# Side-chain changes in an antibody Fv designed against a bacterial mRNA interferase

The target was a bacterial mRNA interferase: MGVVAKRFDVFLVNLDPTIGSEIQKTRPCVIVSPDEMNRYISTVIIAPMTTRGRIYPTRVICQFQGKDGQIVIDQIRTVDKSRLVKKIGQISQEEQREVLDILAEMFAE

The starting Fv, numbered sequentially along each chain, was: VH: EVTLKESGPALVKPTQTLTLTCTFSGFSVETGQVRAGWIRQPPGKALEWLANIIATGRKVYNPSLKNRLTISKDTSKNQVVLTMTNMDPVDTATYYCARTDSRVLRVWGQGTMVTVSS VL: DIQMTQSPSSLSASVGDRVTITCLASEDIKNWLAWYQQKPGKAPKLLIYAASNLQSGVPSRFSGSGSGTDYTLTISSLQPEDFATYYCQQDDSYPFTFGGGTKVEIK

The two are predicted to dock like this:
């Protein structure tokens, strides 16, 4: 266990098995849980990234490793750290602020 | 490539309510991504931020004008509407709308001059 | 409210000059600062966001720097089209306040 998951890191995450319209397979995901949680709990909260699908107000348009896509805030979930395959980068500072703004808005009132 | 255009009256009498509409054009992103801010500039003076509406519909207002401002959006028409009550001659200004991304005012409309006088 | 103090309020410069404009925030704004250019009768135009990021299509002679409360816009070699009024704005905390502006005039 040499990998430390920090907020706004992008990991390849094994999301199988899933149900319904949930995003499947091993996918890039953004760590959205705070670092205090990431250090002390065996799970993290992730938001999947996708190049497909409709754009909704709860999705953050992003560019990662030269590809356009979306951070799917409406599909955040808690996963065990064993599902984290590999760190592949970090989202931009502007994307980070937008993720936090959308998270705050989703759970306000 | 997104463009914005403000529309509304050029002249308003004191105490009346001003309604301004910002229309987005060239917008290839889905209608649910309407996000905007309103800014005004009195003649020869500095810019003043008025309000933002973000994609989820959350509204943020300048506290100095909060009781007078209402911002709303119509995503089906790609429009954002600003209403400002109880207009006064000191509110005479050019009013701009702008598309926001992560709070930054990335693309501005041309502005519309609103004069408040008897 | 976070107050933005912009200086100088005006300056005169010649084509080719290096121009520096400063913006002081009343509290730490964590690099959430934008610079806008406005020509007479025109809408403002974004130059710099997040203190130092150059907006797409803006000439590289424009640069932003600073941190905490102290921020600077630099034009490395002033061009005829750069005579305008420049505004800073913080977008860390609402209300998203602007500086008073710096008018750059031909000498």
């Amino acid at each position: 266990m040499g990998v430390v998951a920090k907020r706004f890191d992008v990991f390849l995450v094994n999301l199988d098995p899933t149900i319904g319209s949930e995003i499947q397979k091993t996918r890039p995901c953004v760590i959205v849980s705070p670092d205090e949680m990431n250090r002390y709990i065996s799970t993290v909260i992730i938001a999947p990234m996708t190049t497909r699908g409709r754009i909704y107000p709860t999705r953050v348009i992003c560019q990662f490793q030269g590809k356009d896509g979306q951070i799917v805030i409406d599909q955040i979930r808690t996963v065990d750290k064993s599902r984290l395959v590999k760190k592949i980068g970090q989202i931009s500072q502007e994307e980070q602020r937008e993720v936090l703004d959308i998270l705050a808005e989703m759970f306000a009132e | 490539e997104v463009t914005l255009k403000e529309s509304g009256p050029a002249l308003v009498k004191p105490t009346q309510t001003l309604t301004l509409t910002c229309t987005f054009s060239g917008f290839s992103v889905e209608t649910g991504q309407v996000r905007a801010g309103w800014i005004r500039q009195p003649p020869g003076k500095a810019l003043e931020w008025l309000a933002n509406i973000i994609a989820t519909g959350r509204k943020v207002y300048n506290p100095s004008l909060k009781n007078r401002l209402t911002i709303s959006k119509d995503t089906s028409k790609n429009q954002v509407v600003l209403t400002m009550t109880n207009m006064d001659p000191v509110d005479t200004a050019t009013y701009y709308c702008a598309r926001t991304d992560s709070r930054v005012l990335r693309v501005w409309g041309q502005g519309t001059m609103v004069t408040v006088s008897s | 409210d976070i107050q933005m103090t912009q200086s100088p309020s005006s300056l005169s410069a010649s084509v080719g000059d290096r121009v520096t404009i400063t913006c002081l925030a009343s509290e730490d704004i964590k690099n959430w600062l934008a610079w806008y250019q406005q020509k007479p009768g025109k809408a403002p135009k974004l130059l710099i966001y997040a203190a130092s990021n150059l907006q797409s299509g803006v000439p590289s002679r424009f640069s932003g720097s600073g941190s905490g409360t102290d921020y600077t816009l630099t034009i490395s070699s002033l061009q005829p089209e750069d005579f305008a009024t420049y505004y800073c704005q913080q977008d860390d905390s609402y209300p998203f306040t602007f500086g008073g502006g710096t008018k750059v005039e031909i000498k």

All structures, and all gains, losses and neutral effects, were computed rather than measured.

## Trial 1: VL D91I

Predicted binding under VL D91I was impaired relative to the starting design, which remained the template, the best design so far. VL Asp91 had held target Arg97 through a salt bridge and a backbone hydrogen bond. The variant could not be placed reliably, but isoleucine's inability to pair with that charge was a likely cause.

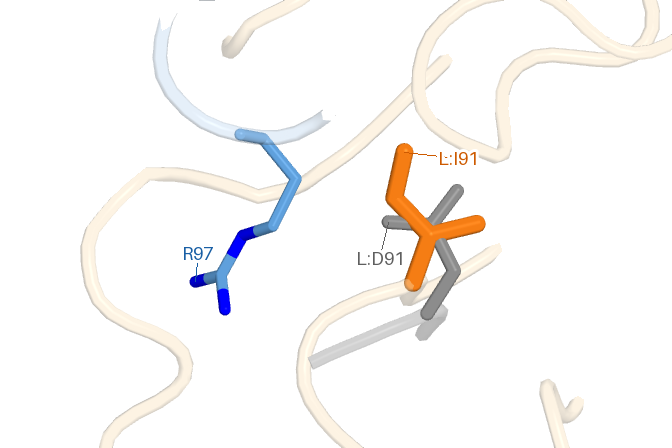
VL D91I beside target Arg97, with the old side chain gray, the new one orange and target residues blue. Only one of the repeated predictions is pictured each time, with dashes for its possible hydrogen bonds; the text counts only contacts that most of the models share.

## Trial 2: VH S102R

VH S102R rendered the binder neither more nor less potent in the predictions and was not kept. Serine had hydrogen-bonded to the backbone of target Glu94. Arginine instead bonded to the backbone of target Ile61, lay against Glu94 and formed a salt bridge with Glu98. Losses elsewhere, including the bond from VL Asn53 to target Glu94, may have offset these gains.

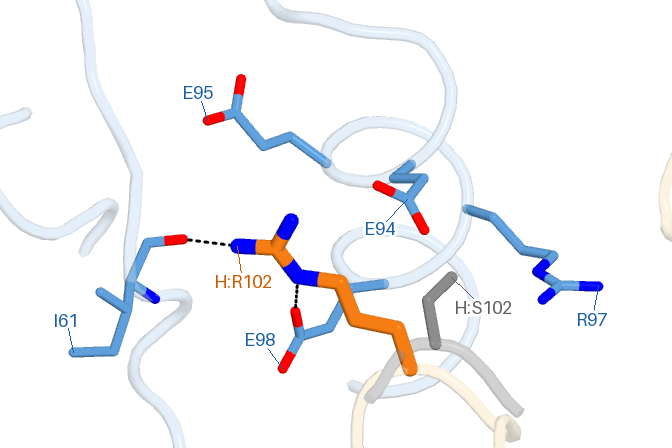
VH S102R among target Ile61, Glu94, Arg97 and Glu98.

## Trial 3: VH S102D

When VH S102D was introduced into the template, modelled binding declined. No dependable complex emerged. Aspartate, unlike serine or arginine, would bring negative charge close to target Glu94 and Glu98, suggesting repulsion.

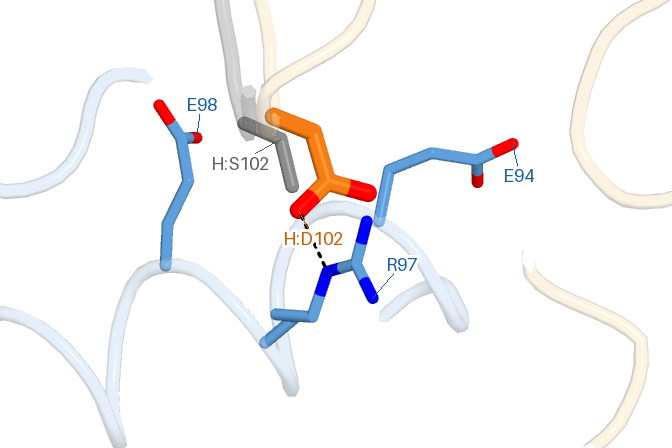
VH S102D near target Glu94, Arg97 and Glu98.

## Trial 4: VH E30I, R58K and S102F

For this binder, VH E30I, R58K and S102F together hindered predicted binding. VH Glu30 had lacked a stable contact, whereas VH Arg58 had engaged target Glu105, and VH Ser102 target Glu94 and Arg97. Phenylalanine may have suited those charged surroundings poorly, but the geometry was uncertain and no change was isolated.

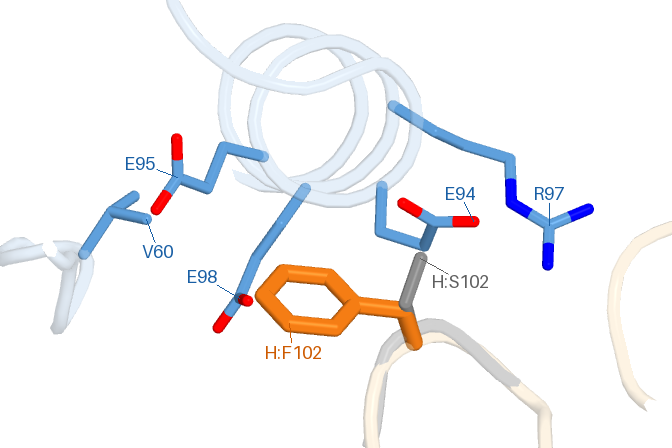
VH S102F, overlaid on the template's pose, near target Glu94, Arg97 and Glu98.

## Trial 5: VH T56D

Here VH T56D was examined, and computed binding was essentially unaffected. Aspartate still rested against target Pro57 but lost threonine's packing and hydrogen bond with target Glu105, suggesting that these had contributed little. The template kept threonine.

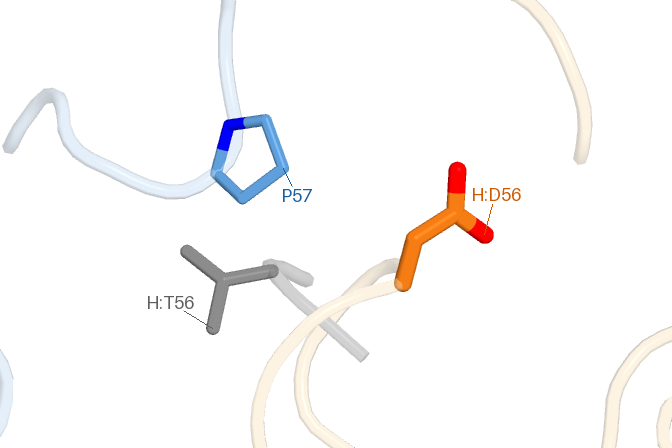
VH T56D beside target Pro57, with the old binder overlaid on the new pose.

## Trial 6: VH E30G and Q33G with VL W32R

Following VH E30G, VH Q33G and VL W32R, predicted binding was reduced. VH Gln33 had contacted target Ile55 and the Tyr56 backbone, while VL Trp32 had covered target Gln93 and Arg97. Glycine offers no side chain for packing, and arginine might repel target Arg97, but the variant's placement was too uncertain to test either explanation.

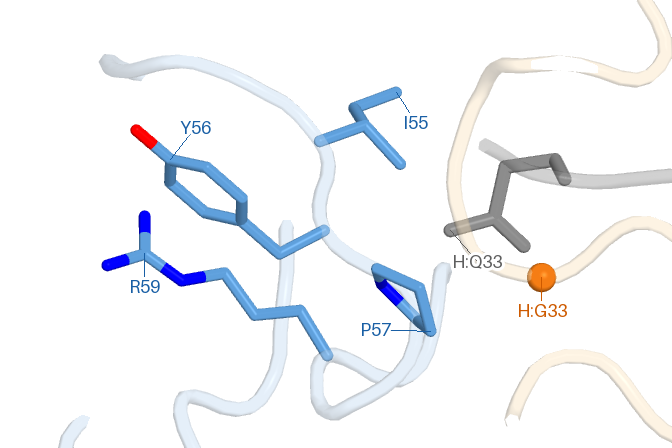
VH Q33G, overlaid on the template's pose, near target Ile55, Tyr56 and Pro57.

## Trial 7: VH G32L with VL W32Y and Y49H

Modelled binding under VH G32L, VL W32Y and VL Y49H was impaired. VH Gly32 had only grazed target Pro57, while VL Trp32 and Tyr49 had rested on the target helix bearing Gln93, Glu94 and Arg97. Smaller rings may have covered it less well, although no reliable structure showed this.

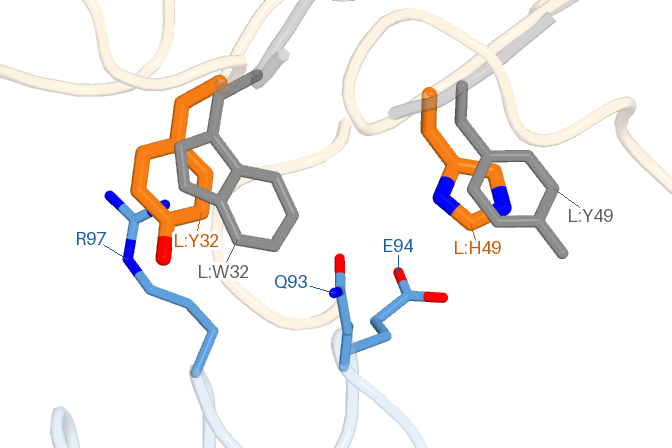
VL W32Y and Y49H beside target Gln93, Glu94 and Arg97.

## Trial 8: VH T56L

VH T56L rendered the binder more potent in the predictions and entered the template. Leucine gave up threonine's side-chain hydrogen bond to target Glu105, but still lay against Pro57 and Glu105 and now reached Thr58 and Met106. Given the neutral result with aspartate, broader nonpolar contact appeared to matter more here than that bond.

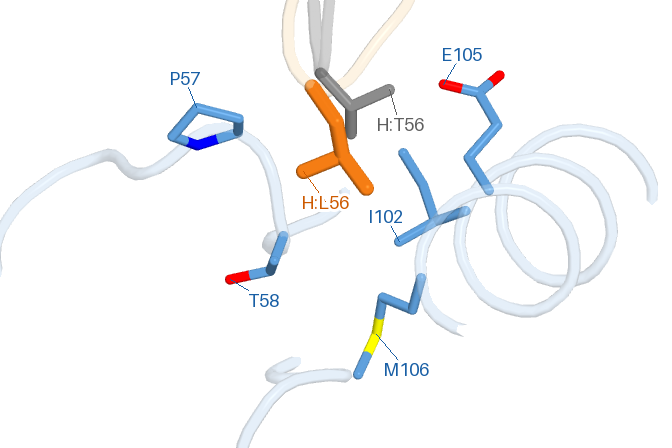
VH T56L among target Pro57, Thr58, Glu105 and Met106.

## Trial 9: VL W32Y

When VL W32Y alone was introduced into the new template, predicted binding declined. Tyrosine stayed against target Gln93 and Arg97 and added a hydrogen bond to Gln93, but lost tryptophan's contact with Glu94. VH Gln33 also parted from target Ile55. The larger ring was apparently worth more than the added bond.

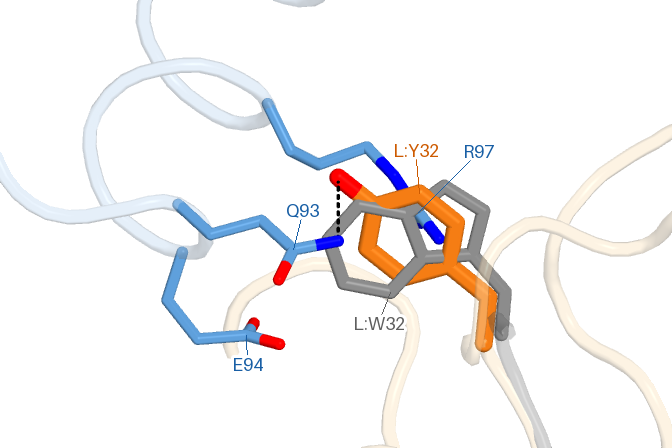
VL W32Y beside target Gln93, Glu94 and Arg97.

## Trial 10: VH L56V and R103G with VL Y49F

For this binder, VH L56V, VH R103G and VL Y49F greatly hindered computed binding, leaving no trustworthy complex. Valine shortened the side chain that had reached target Thr58 and Met106, glycine removed the charge paired with target Asp101, and phenylalanine took the hydroxyl off the ring beside target Glu94. Their effects could not be separated in this trial.

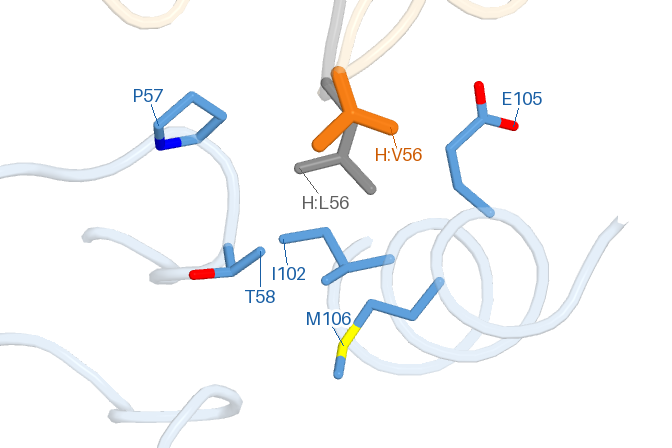
VH L56V among target Pro57, Thr58, Glu105 and Met106.

## Trial 11: VH A55S

Here VH A55S was examined, and predicted binding was about the same. Alanine had only brushed target Pro57, Ile102 and Glu105, while serine bonded to Glu105 through its backbone. Exchanging one small side chain for another seemed to matter little, and the template was retained.

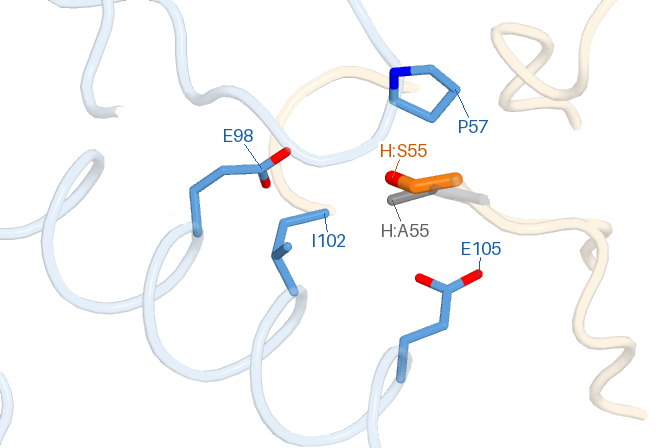
VH A55S near target Pro57, Glu98, Ile102 and Glu105.

## Trial 12: VH R35L and V104T with VL W32E

Following VH R35L, VH V104T and VL W32E, modelled binding was sharply reduced. The changes removed the arginine paired with target Glu98, altered a marginal contact with target Arg97 and replaced the ring beside target Glu94 with a carboxylate. A more negative binder plausibly suited this acidic helix poorly, though the bound arrangement was unresolved.

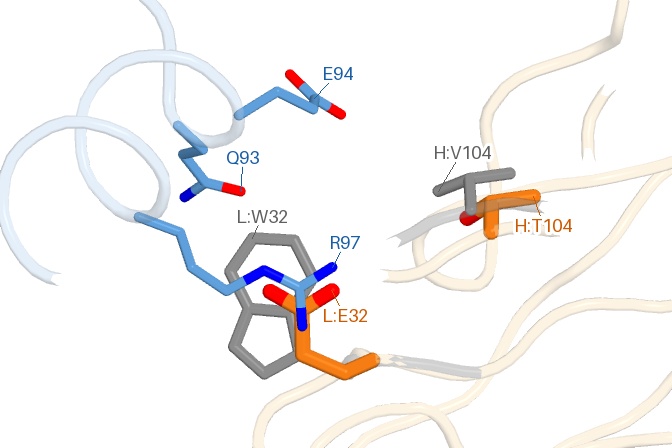
VL W32E and VH V104T, overlaid on the template's pose, near target Gln93, Glu94 and Arg97.

## Trial 13: VH R103L

Predicted binding under VH R103L was severely impaired. VH Arg103 had lain against target Arg97, despite their like charges, and formed a salt bridge with target Asp101. The variant could not be positioned with certainty, but leucine can offer only packing, which pointed to the salt bridge as the important loss.

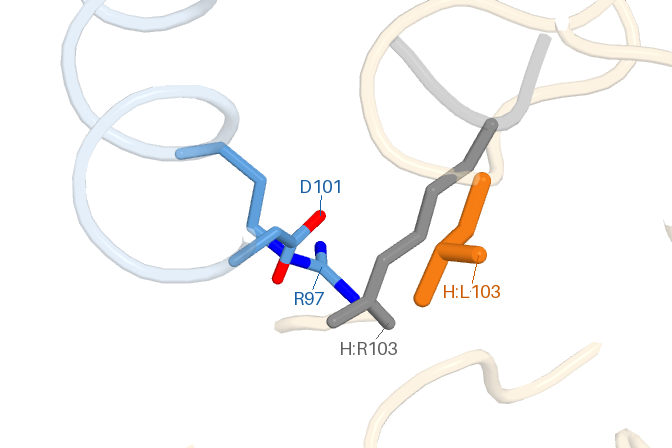
VH R103L beside target Arg97 and Asp101.

## Trial 14: VH Q33P

VH Q33P left the binder's predicted potency much the same and was not kept. Proline retained glutamine's contact with target Pro57 but lost Ile55 and Tyr56. New hydrogen bonds from the backbones of VH Gly57 and Arg58 to target Glu105 may have compensated.

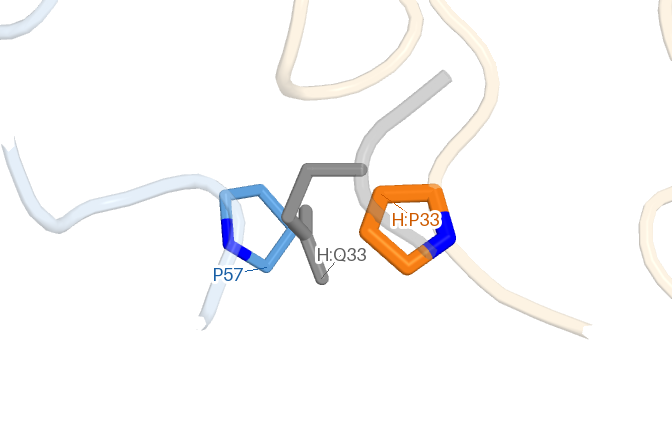
VH Q33P beside target Pro57, with the old binder overlaid on the new pose.

## Trial 15: VH Q33I, I54R and A55R

When VH Q33I, I54R and A55R were introduced into the template, computed binding improved, and all three were carried forward. VH Ile33 covered target Ile55, Tyr56 and Pro57, as glutamine had. At VH position 54, where isoleucine had merely rested on target Glu105, arginine formed salt bridges with Asp101 and Glu105.

VH Arg55 reached well beyond alanine, bonding to the backbone of target Pro57 and Arg59, lying against Pro57 and Ile102, and pairing with Glu98, which VH Arg35 released. VH Glu30 also met target Ile61. Charge complementarity with the acidic helix was a plausible explanation, although no single change could be credited.

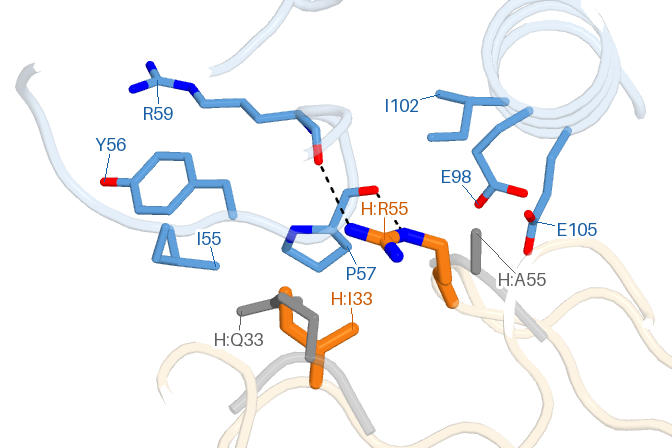
VH Q33I and A55R among target Ile55, Tyr56, Pro57, Arg59, Glu98 and Ile102.

## Trial 16: VH V60Y

For this binder, VH V60Y helped predicted binding and joined the template. Valine had made no lasting contact, whereas the longer tyrosine hydrogen-bonded to target Glu105. Backbone bonds from VH residues 56 to 58 to that glutamate disappeared, while VH Arg54, Leu56 and Ser102 gained packing against target Glu105, Ile102 and Glu98, respectively. The new bond and closer fit presumably outweighed the losses.

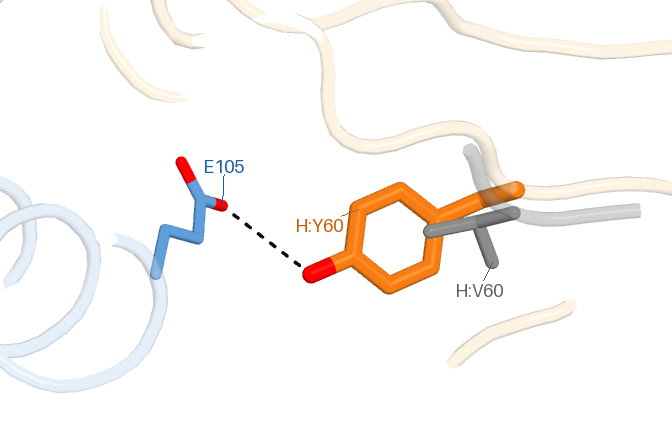
VH V60Y beside target Glu105.

## Trial 17: VH R55W

Here VH R55W was examined, and modelled binding was greatly diminished. Tryptophan contacted only target Pro57, forfeiting arginine's bonds to the target backbone, its salt bridge with Glu98 and its packing against Ile102. VH Glu30, Ile33 and Arg54 also lost contacts. Bulk apparently could not replace a flexible, charged hydrogen-bond donor.

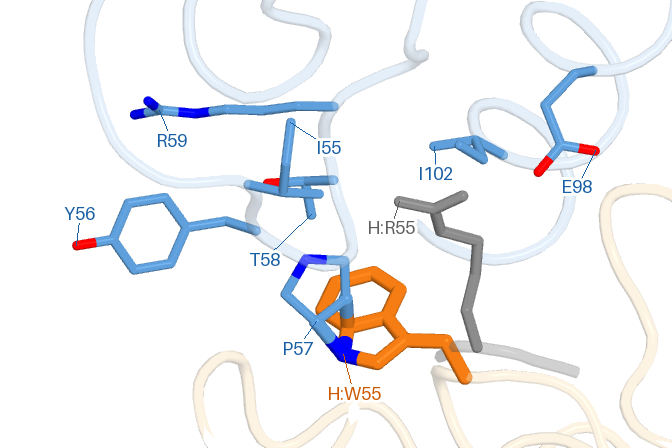
VH R55W among target Tyr56, Pro57, Arg59, Glu98 and Ile102.

## Trial 18: VH E30I and R54V with VL W32D

Following VH E30I, VH R54V and VL W32D, predicted binding was strongly reduced. VH Val54 still touched target Glu105 but lacked arginine's salt bridges with Glu98, Asp101 and Glu105. VH Ile30 lost target Ile61, and VL Asp32 kept none of tryptophan's contacts. The binder shifted, restoring the pairing of VH Arg35 with target Glu98 but breaking the bond from VH Tyr60 to target Glu105. The loss could not be assigned to one change.

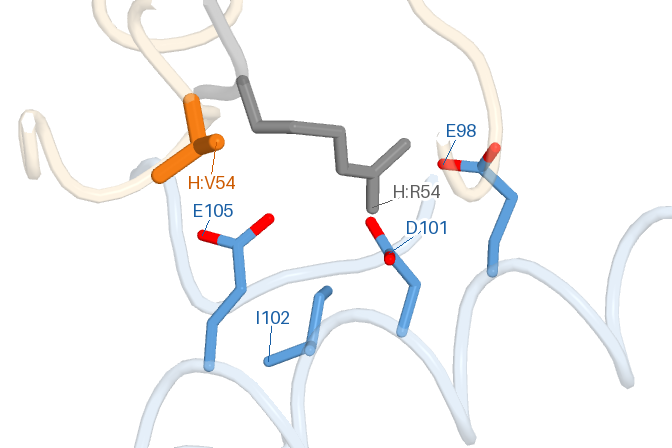
VH R54V near target Glu98, Asp101, Ile102 and Glu105.

## The resulting design and the target's preferences

The best design, from trial 16, carried VH Q33I, I54R, A55R, T56L and V60Y. Its interface was modelled with confidence, and its predicted binding was far better than that of the start.

Its sequence was: VH: EVTLKESGPALVKPTQTLTLTCTFSGFSVETGIVRAGWIRQPPGKALEWLANIRRLGRKYYNPSLKNRLTISKDTSKNQVVLTMTNMDPVDTATYYCARTDSRVLRVWGQGTMVTVSS VL: DIQMTQSPSSLSASVGDRVTITCLASEDIKNWLAWYQQKPGKAPKLLIYAASNLQSGVPSRFSGSGSGTDYTLTISSLQPEDFATYYCQQDDSYPFTFGGGTKVEIK

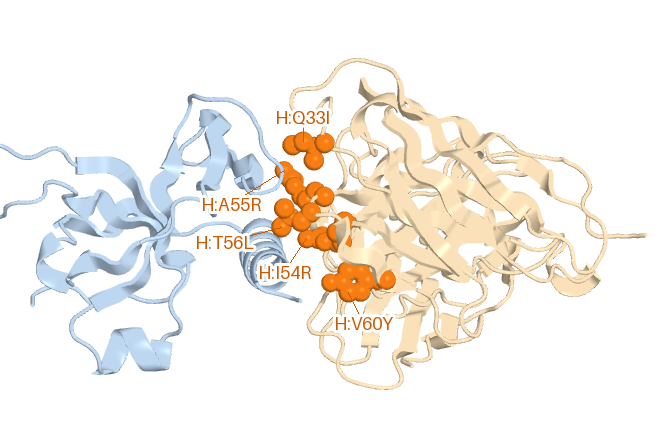
The final complex, with the target pale blue, the binder pale orange and side chains differing from the start as orange spheres.

The predictions favored arginines at VH 54, 55 and 103, facing target Glu98, Asp101 and Glu105. Single changes supported this most directly for VH Arg103 and for VH Arg55, which also bonded to the target backbone around Pro57. Leucine was preferred at VH 56, spanning target Pro57 and Met106, and tyrosine at VH 60, reaching target Glu105. Around target Arg97, the preferred partners were the broad ring of VL Trp32 and the negative charge of VL Asp91.

VH 33 appeared more permissive, and VH 102 accepted serine or arginine. The predictions argued against aspartate at VH 102, a smaller ring at VL 32, and hydrophobic replacements for the charged side chains at VH 55, VH 103 and VL 91.